# Mutating an antibody Fv against a 2Fe-2S domain protein

The target is a 2Fe-2S iron-sulfur cluster binding domain-containing protein from a Gammaproteobacteria bacterium.

Target sequence: MAETIHHVTVLPSGESFACTAQQSVLAAAHEANILISYSCRSGQCGSCMGKLLLGEIQYPAGLPDAISTAQAEAGYVLFCSAFATSDLTIELIEPEFAQD

Starting Fv, numbered sequentially along each chain: VH: EVQLVESGGGVVQPGRSLRLSCAASGFDIEKDDMHWVRQAPGKGPEWVAVIFSELSFAHSADSVKGRFTISRDNSFNTLYLQMNSLGPEDTAVYYCAREKAERIGGRIILTLAFWGQGTLVTVSS VL: QSVLTQPPSVSGAPGQRVTISCTGSSSNIGAGFSVHWYQQLPGRAPKLLIFDNNRRPSGVPDRFSGSKSGTSASLAITGLQTEDEAYYYCQSGDYSLFAWVFGGGTKVTVL

A model of the two together, with the target as the first chain:
Amino acid sequence: MAETIHHVTVLPSGESFACTAQQSVLAAAHEANILISYSCRSGQCGSCMGKLLLGEIQYPAGLPDAISTAQAEAGYVLFCSAFATSDLTIELIEPEFAQD
Amino acid sequence: EVQLVESGGGVVQPGRSLRLSCAASGFDIEKDDMHWVRQAPGKGPEWVAVIFSELSFAHSADSVKGRFTISRDNSFNTLYLQMNSLGPEDTAVYYCAREKAERIGGRIILTLAFWGQGTLVTVSS
Amino acid sequence: QSVLTQPPSVSGAPGQRVTISCTGSSSNIGAGFSVHWYQQLPGRAPKLLIFDNNRRPSGVPDRFSGSKSGTSASLAITGLQTEDEAYYYCQSGDYSLFAWVFGGGTKVTVL
Repeated sequence: MAETIHHVTVLPSGESFACTAQQSVLAAAHEANILISYSCRSGQCGSCMGKLLLGEIQYPAGLPDAISTAQAEAGYVLFCSAFATSDLTIELIEPEFAQD
Repeated sequence: EVQLVESGGGVVQPGRSLRLSCAASGFDIEKDDMHWVRQAPGKGPEWVAVIFSELSFAHSADSVKGRFTISRDNSFNTLYLQMNSLGPEDTAVYYCAREKAERIGGRIILTLAFWGQGTLVTVSS
Repeated sequence: QSVLTQPPSVSGAPGQRVTISCTGSSSNIGAGFSVHWYQQLPGRAPKLLIFDNNRRPSGVPDRFSGSKSGTSASLAITGLQTEDEAYYYCQSGDYSLFAWVFGGGTKVTVL
């Protein structure tokens, strides 16, 4: 069976990595050694928030508790829980402080 | 009620500059991704640029990159498009549009849900 | 030309069914992007008609429907009415252009 592979591009750096339908966006980034150097430093799903710039995602278990309905409707995405349903272009939030 | 009103269009000679404005009401322009989309006479729409909510990052189409700059003034709730080095190929009705992130059954999908009525830019000698 | 290809016109009598094709490629519709459709009346801005391939915003009659398969999409109008005379545009994301892309538009004429 063919494995669907999506490409994820991180702006502004332009780094990219492959993301299968069976892994979260964050898990795929870690496999490709793409470091998340600006966002929250906790290393857990609540701190993996960013902005979806182009493309579409799915949360297989529904909206995670760490992201509000209002944030989701504003285009914020929790990448440790999100799965790509198309190729993606994303930006990780670079906080002065952690923003969530 | 959401309203977007574009202004600043007109007839200009090739090589000149023009600045378009889009006055927004009924929502905070800072909270949404905002776009410019243009439509040449008799043609389909062409996406021009986006400025992302609460971020300083913007992105534009290759056809206008380096010539057009999207920006906003949150205190006036207004979106701008600075257009430099205009040519005949830039002749179009320019729309501002508000993006909406639709949440459907765990999916996040981006749409251009709200459009202004547009402002006409004609570049001719 | 437009990145997505649509027929320039279709026509039908009142009550008939018309369809509008939207042909893309592996970099847009074929990359998993949803297809959205817009209706544009003369002198007006485009208005979202169908999103996420087949979903209708509130207020859009159920005689409008959409589908997506492979690298193409289709809009269908059943029970065609005179007020449906307009231009219709498909739209997708495109990863190779890092852009939102539209079709060239289809004029629906009611006979």

Every structure and binding effect described here is computed, not measured.

1. The first round makes VH R103Y and VL S34Y. R103 rests against target L63, and S34 hydrogen-bonds to target E56. According to the structural model, the pair decreases binding. The variant cannot be placed reliably on the target, so disruption of those contacts is only a possible cause. The starting design remains the running best.

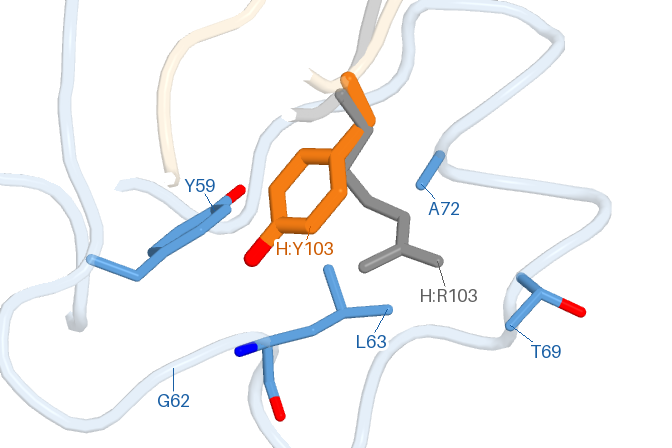
VH R103Y near target Y59 and L63, with the old side chain gray, the new one orange and target residues blue. Throughout, dashed lines are the polar contacts of just the one model drawn; the text follows the consensus of the predictions, so the two can differ.

2. Next come VH F57L and VH I108Y. F57 touches target L11, while I108 pairs its backbone with target I57 and lies against I57 and Y59. On this prediction, the mutations would make binding stronger. L57 now meets target E91, and Y108 keeps the old contacts while reaching target A72. The larger ring may fill this largely hydrophobic patch better, although neighboring contacts also shift and neither mutation is tested alone. Both are carried forward.

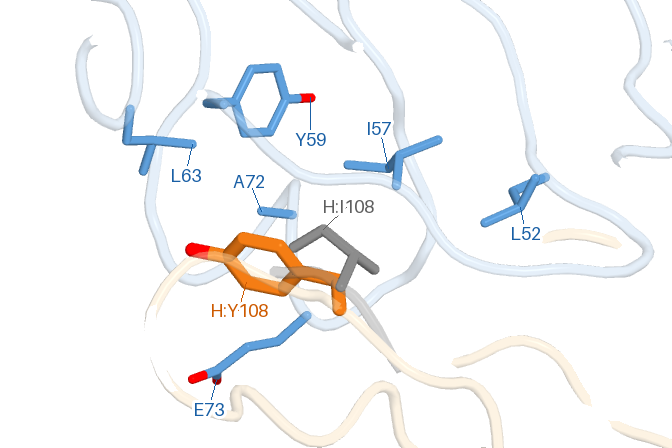
VH I108Y with target I57, Y59 and A72.

3. This round combines VH Y108E with VL F98L. Y108 covers target I57, Y59 and A72, and F98 touches target T9 and L11. The combination is predicted to weaken binding greatly. No dependable complex emerges, but putting a charge against nonpolar groups is probably costly. The running best stands.

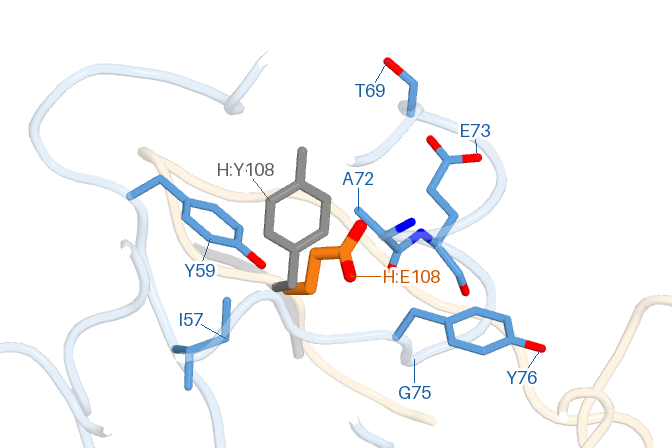
VH Y108E overlaid on the earlier pose, near target I57, Y59 and A72.

4. VH L110Y is tried with VL F98L. L110 sits against target L52, and F98 against target T9 and L11. The computed effect on binding is strongly detrimental, and both are dropped. The binding geometry is uncertain. Tyrosine may be too bulky here, but F98L, shared with the previous round, could also be responsible.

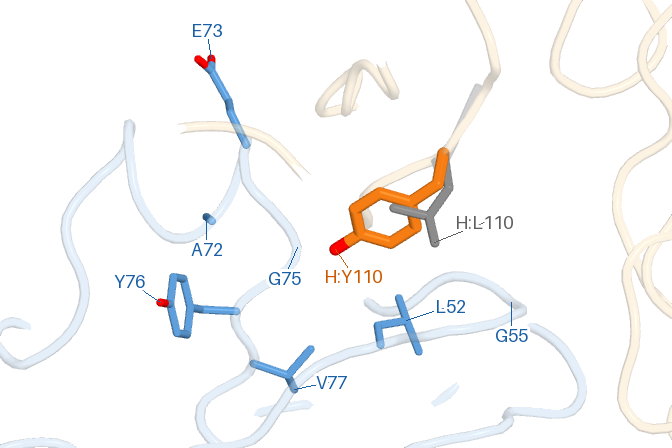
VH L110Y overlaid on the earlier pose, near target L52 and V77.

5. VH F52L replaces a ring lying on target K51 and L53, while VL A31L enlarges a residue whose backbone bonds to that of target D87. My read on the prediction: probably a large loss in affinity. The model settles on no clear arrangement, so lost aromatic packing and crowding near D87 are only guesses. Neither mutation is kept.

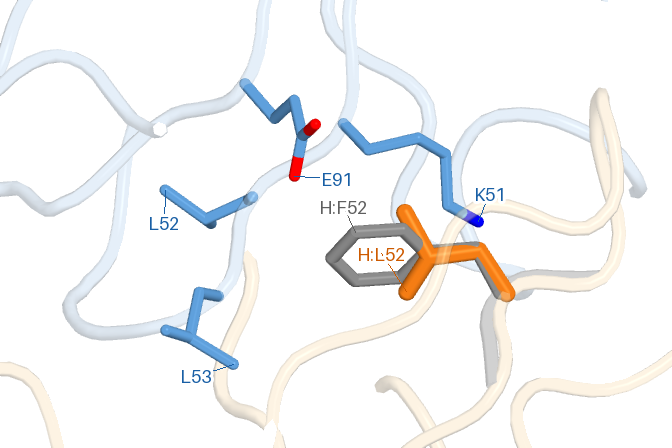
VH F52L overlaid on the earlier pose, near target K51 and L53.

6. This round makes VH I109D, VL Y95D and VL A99H. I109 contacts target E56, Y95 contacts target H7 and D87, and A99 grazes target L54. The modelled interface is plausibly far less stable. No trustworthy structure results, but each aspartate would land near an acidic target residue, suggesting repulsion. The running best is unchanged.

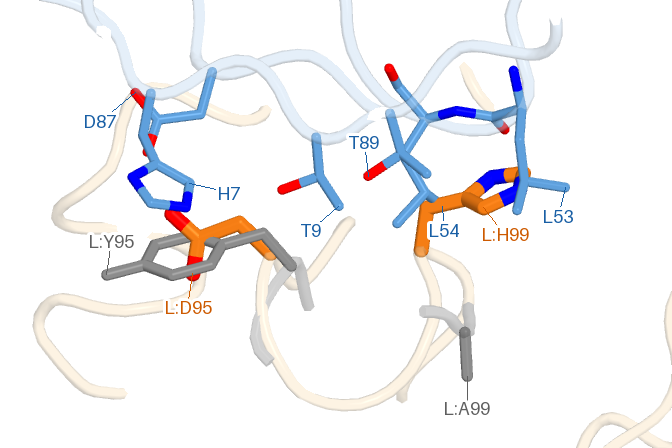
VL Y95D and A99H overlaid on the earlier pose, near target H7, L54 and D87.

7. The mutations are S34E, D52H and A99G, all in VL. S34 hydrogen-bonds to target E56, D52 holds a like charge near it, and A99 brushes target L54. According to the structural model, the set sharply decreases binding and is discarded. Its contacts cannot be assigned with confidence. Any relief from removing D52's charge may be outweighed by replacing serine's hydroxyl with another acid.

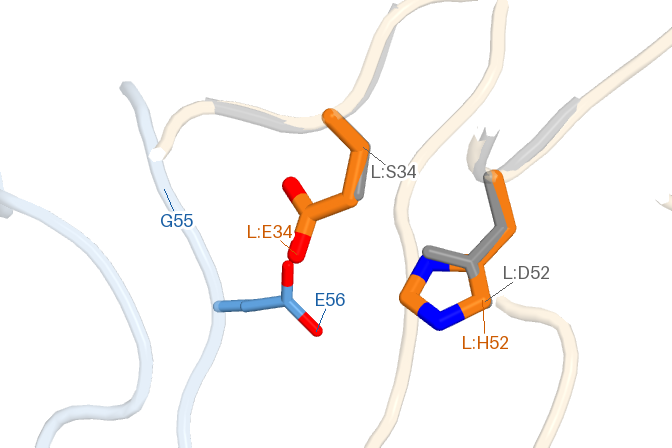
VL S34E and D52H overlaid on the earlier pose, near target G55 and E56.

8. VH receives E54G, G106N and I109V. E54 hydrogen-bonds to target Y76, G106 skims target I57 through Y59, and I109 touches target E56. On this prediction, the mutations would make binding much stronger. N106 lies against target Y59 and bonds to its backbone through both backbone and side chain. G54 reaches Y76 through its backbone, and V109 still touches E56. The added hydrogen bonding is a likely contributor, though its share is not isolated. This becomes the running best.

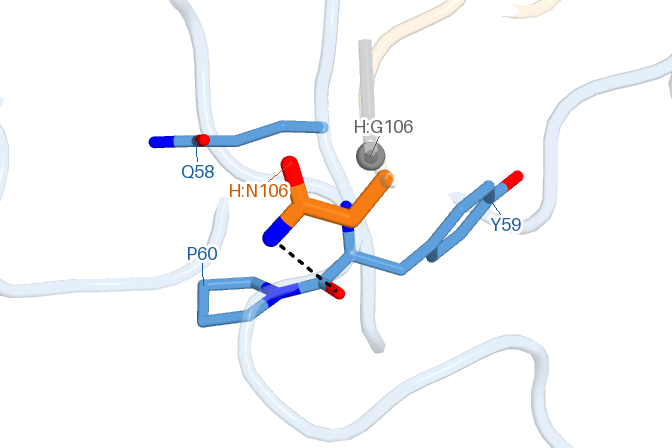
VH G106N with target Q58, Y59 and P60.

9. VH Y108E and VL F98L return, joined by VL A31S. Y108 now spans target I57, Y59, L63 and A72, F98 touches target T9, and A31 bonds to target D87. The set is predicted to weaken binding greatly and is not kept. S31 adds a hydrogen bond to D87 and L98 retains T9, but E108 holds only I57, and VL S34 loses a bond to target E56. Lost ring packing seems the likeliest cause.

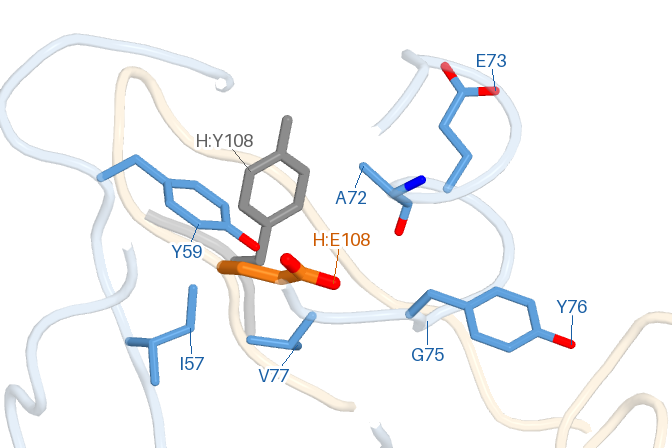
VH Y108E with target I57, Y59 and A72.

10. This round tries VH K100Y, VH R107N and VL A99L. R107 forms a salt bridge with target E56 and touches target Q58 and T85. K100 and A99 only graze target E73 and L54, respectively. The computed effect on binding is strongly detrimental. Y100 gains a hydrogen bond to E73 and L99 stays peripheral, while N107 gives up the salt bridge and close packing. That trade is probably a poor one, and the running best stands.

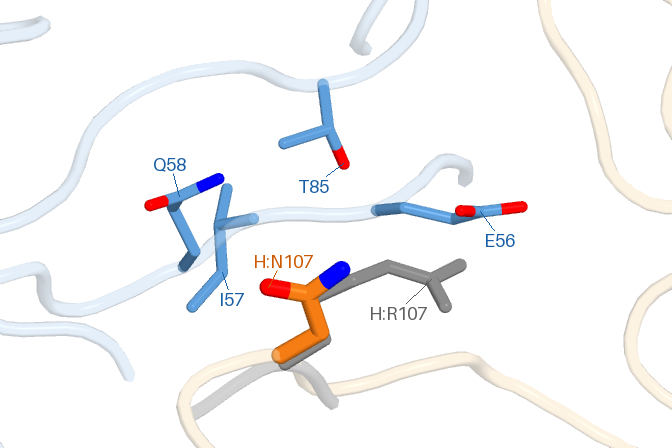
VH R107N with target E56, Q58 and T85.

11. VH Y108L is paired with VL S34N. Y108 covers the patch around target Y59, and S34 hydrogen-bonds to target E56. My read on the model: probably a large loss in affinity. L108 keeps target I57 and A72 but misses Y59 and L63, and N34 hardly reaches E56. Hydrophobicity without tyrosine's reach may be insufficient, though the lost hydrogen bonding could matter as much. Both are dropped.

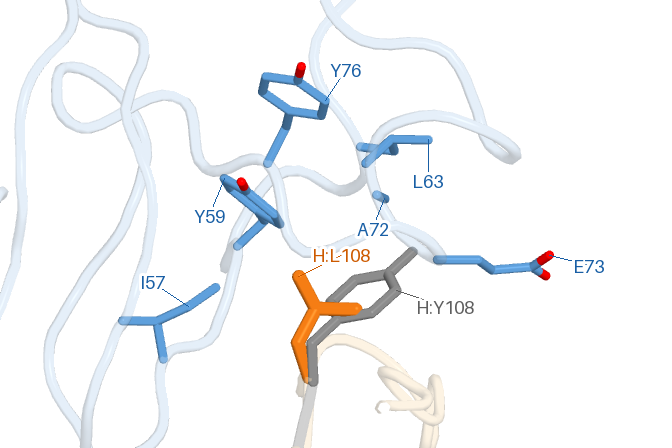
VH Y108L with target I57, Y59, L63 and A72.

12. Next are VH F52H and VL F98Y. F52 lies across target K51, L52 and L53, and F98 touches target T9. The predicted interface is plausibly less stable. Y98 keeps T9, but H52 loses L52, and VL W100 loses its bond to the target L53 backbone. A smaller, more polar ring may suit these leucines less well. Neither mutation advances.

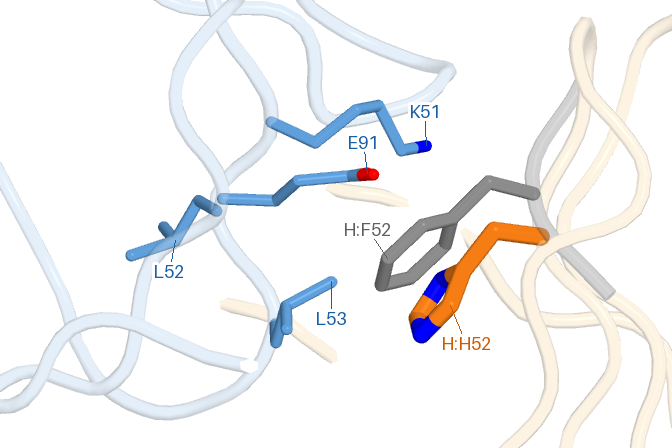
VH F52H with target K51, L52 and L53.

13. This round makes VH S53T, VH Y108T and VL F33Y. S53 hydrogen-bonds to target K51, Y108 covers the target Y59 patch, and F33 touches target L54, G55 and D87. According to the structural model, the set greatly decreases binding. T53 adds bonding to target Y76 and Y33 preserves its contacts, but T108 retains only target I57. Shortening residue 108 again looks costly, and the running best stays.

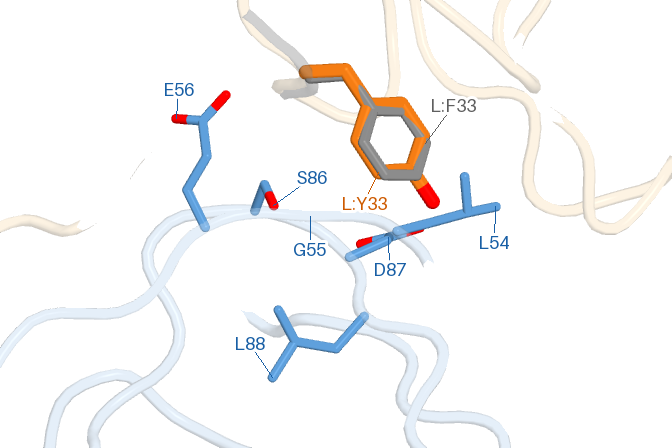
VL F33Y with target L54, G55 and D87.

14. VH V109Y comes with VL G32K and VL F98Y. V109 touches target E56, G32 skims target E56, T85 and S86, and F98 touches target T9. On this prediction, the mutations would make binding weaker, so none is kept. Y109 holds E56, K32 meets target T4, H6 and S86, and Y98 adds target L11. VH D33 and F52 lose some packing, but the contacts do not clearly explain the result.

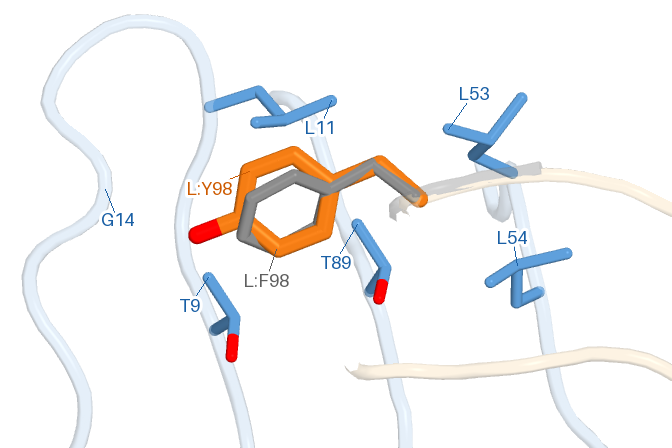
VL F98Y with target T9 and L11.

15. VL F33M is combined with VL Y95F. F33 rests on target L54, G55 and D87, and Y95 on D87 alone. The pair is predicted to improve binding. M33 makes only glancing contact, while F95 settles against target L54, G55, D87 and L88. Without its hydroxyl, the ring may more readily occupy the surface F33 vacates, so the mutations may cooperate. Both are kept.

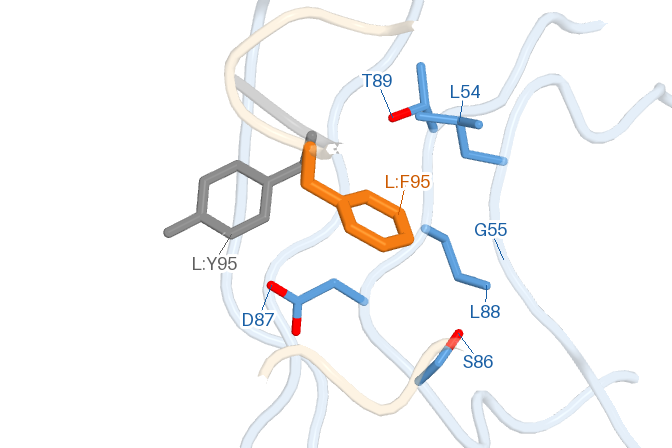
VL Y95F with target L54, G55, D87 and L88.

The overall best carries VH E54G, F57L, G106N, I108Y and I109V, with VL F33M and Y95F. It is predicted to bind much more strongly than the starting design.

Final sequence: VH: EVQLVESGGGVVQPGRSLRLSCAASGFDIEKDDMHWVRQAPGKGPEWVAVIFSGLSLAHSADSVKGRFTISRDNSFNTLYLQMNSLGPEDTAVYYCAREKAERIGNRYVLTLAFWGQGTLVTVSS VL: QSVLTQPPSVSGAPGQRVTISCTGSSSNIGAGMSVHWYQQLPGRAPKLLIFDNNRRPSGVPDRFSGSKSGTSASLAITGLQTEDEAYYYCQSGDFSLFAWVFGGGTKVTVL

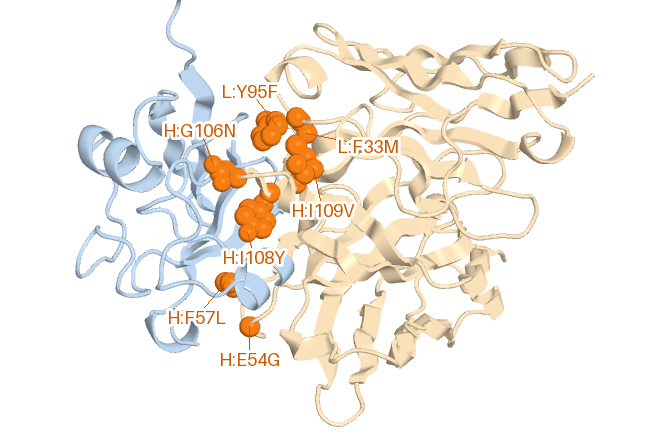
The final complex, with the target pale blue, the binder pale orange and side chains that differ from the start as orange spheres.

The predictions favor a VH CDR3 that pairs with the target backbone at I57 and Y59, using asparagine at 106 and tyrosine at 108, whose ring also reaches target L63 and A72. They favor hydrophobic cover for target L52 through L54, supplied by VH F52, VH L110, VL F95 and VL W100, with VL F98 on target T9. Charged sites do best with complementary partners: VH R107 and the small hydroxyl of VL S34 for target E56, and VH D33 for target K51. VL A31 provides backbone pairing with target D87.

Because mutations always come in groups, these preferences are inferences. With that caution, the predictions favor avoiding new acids near target E56 and D87, smaller side chains at VH 52 or 108, and extra peripheral contacts that come at the expense of central packing or the E56 salt bridge.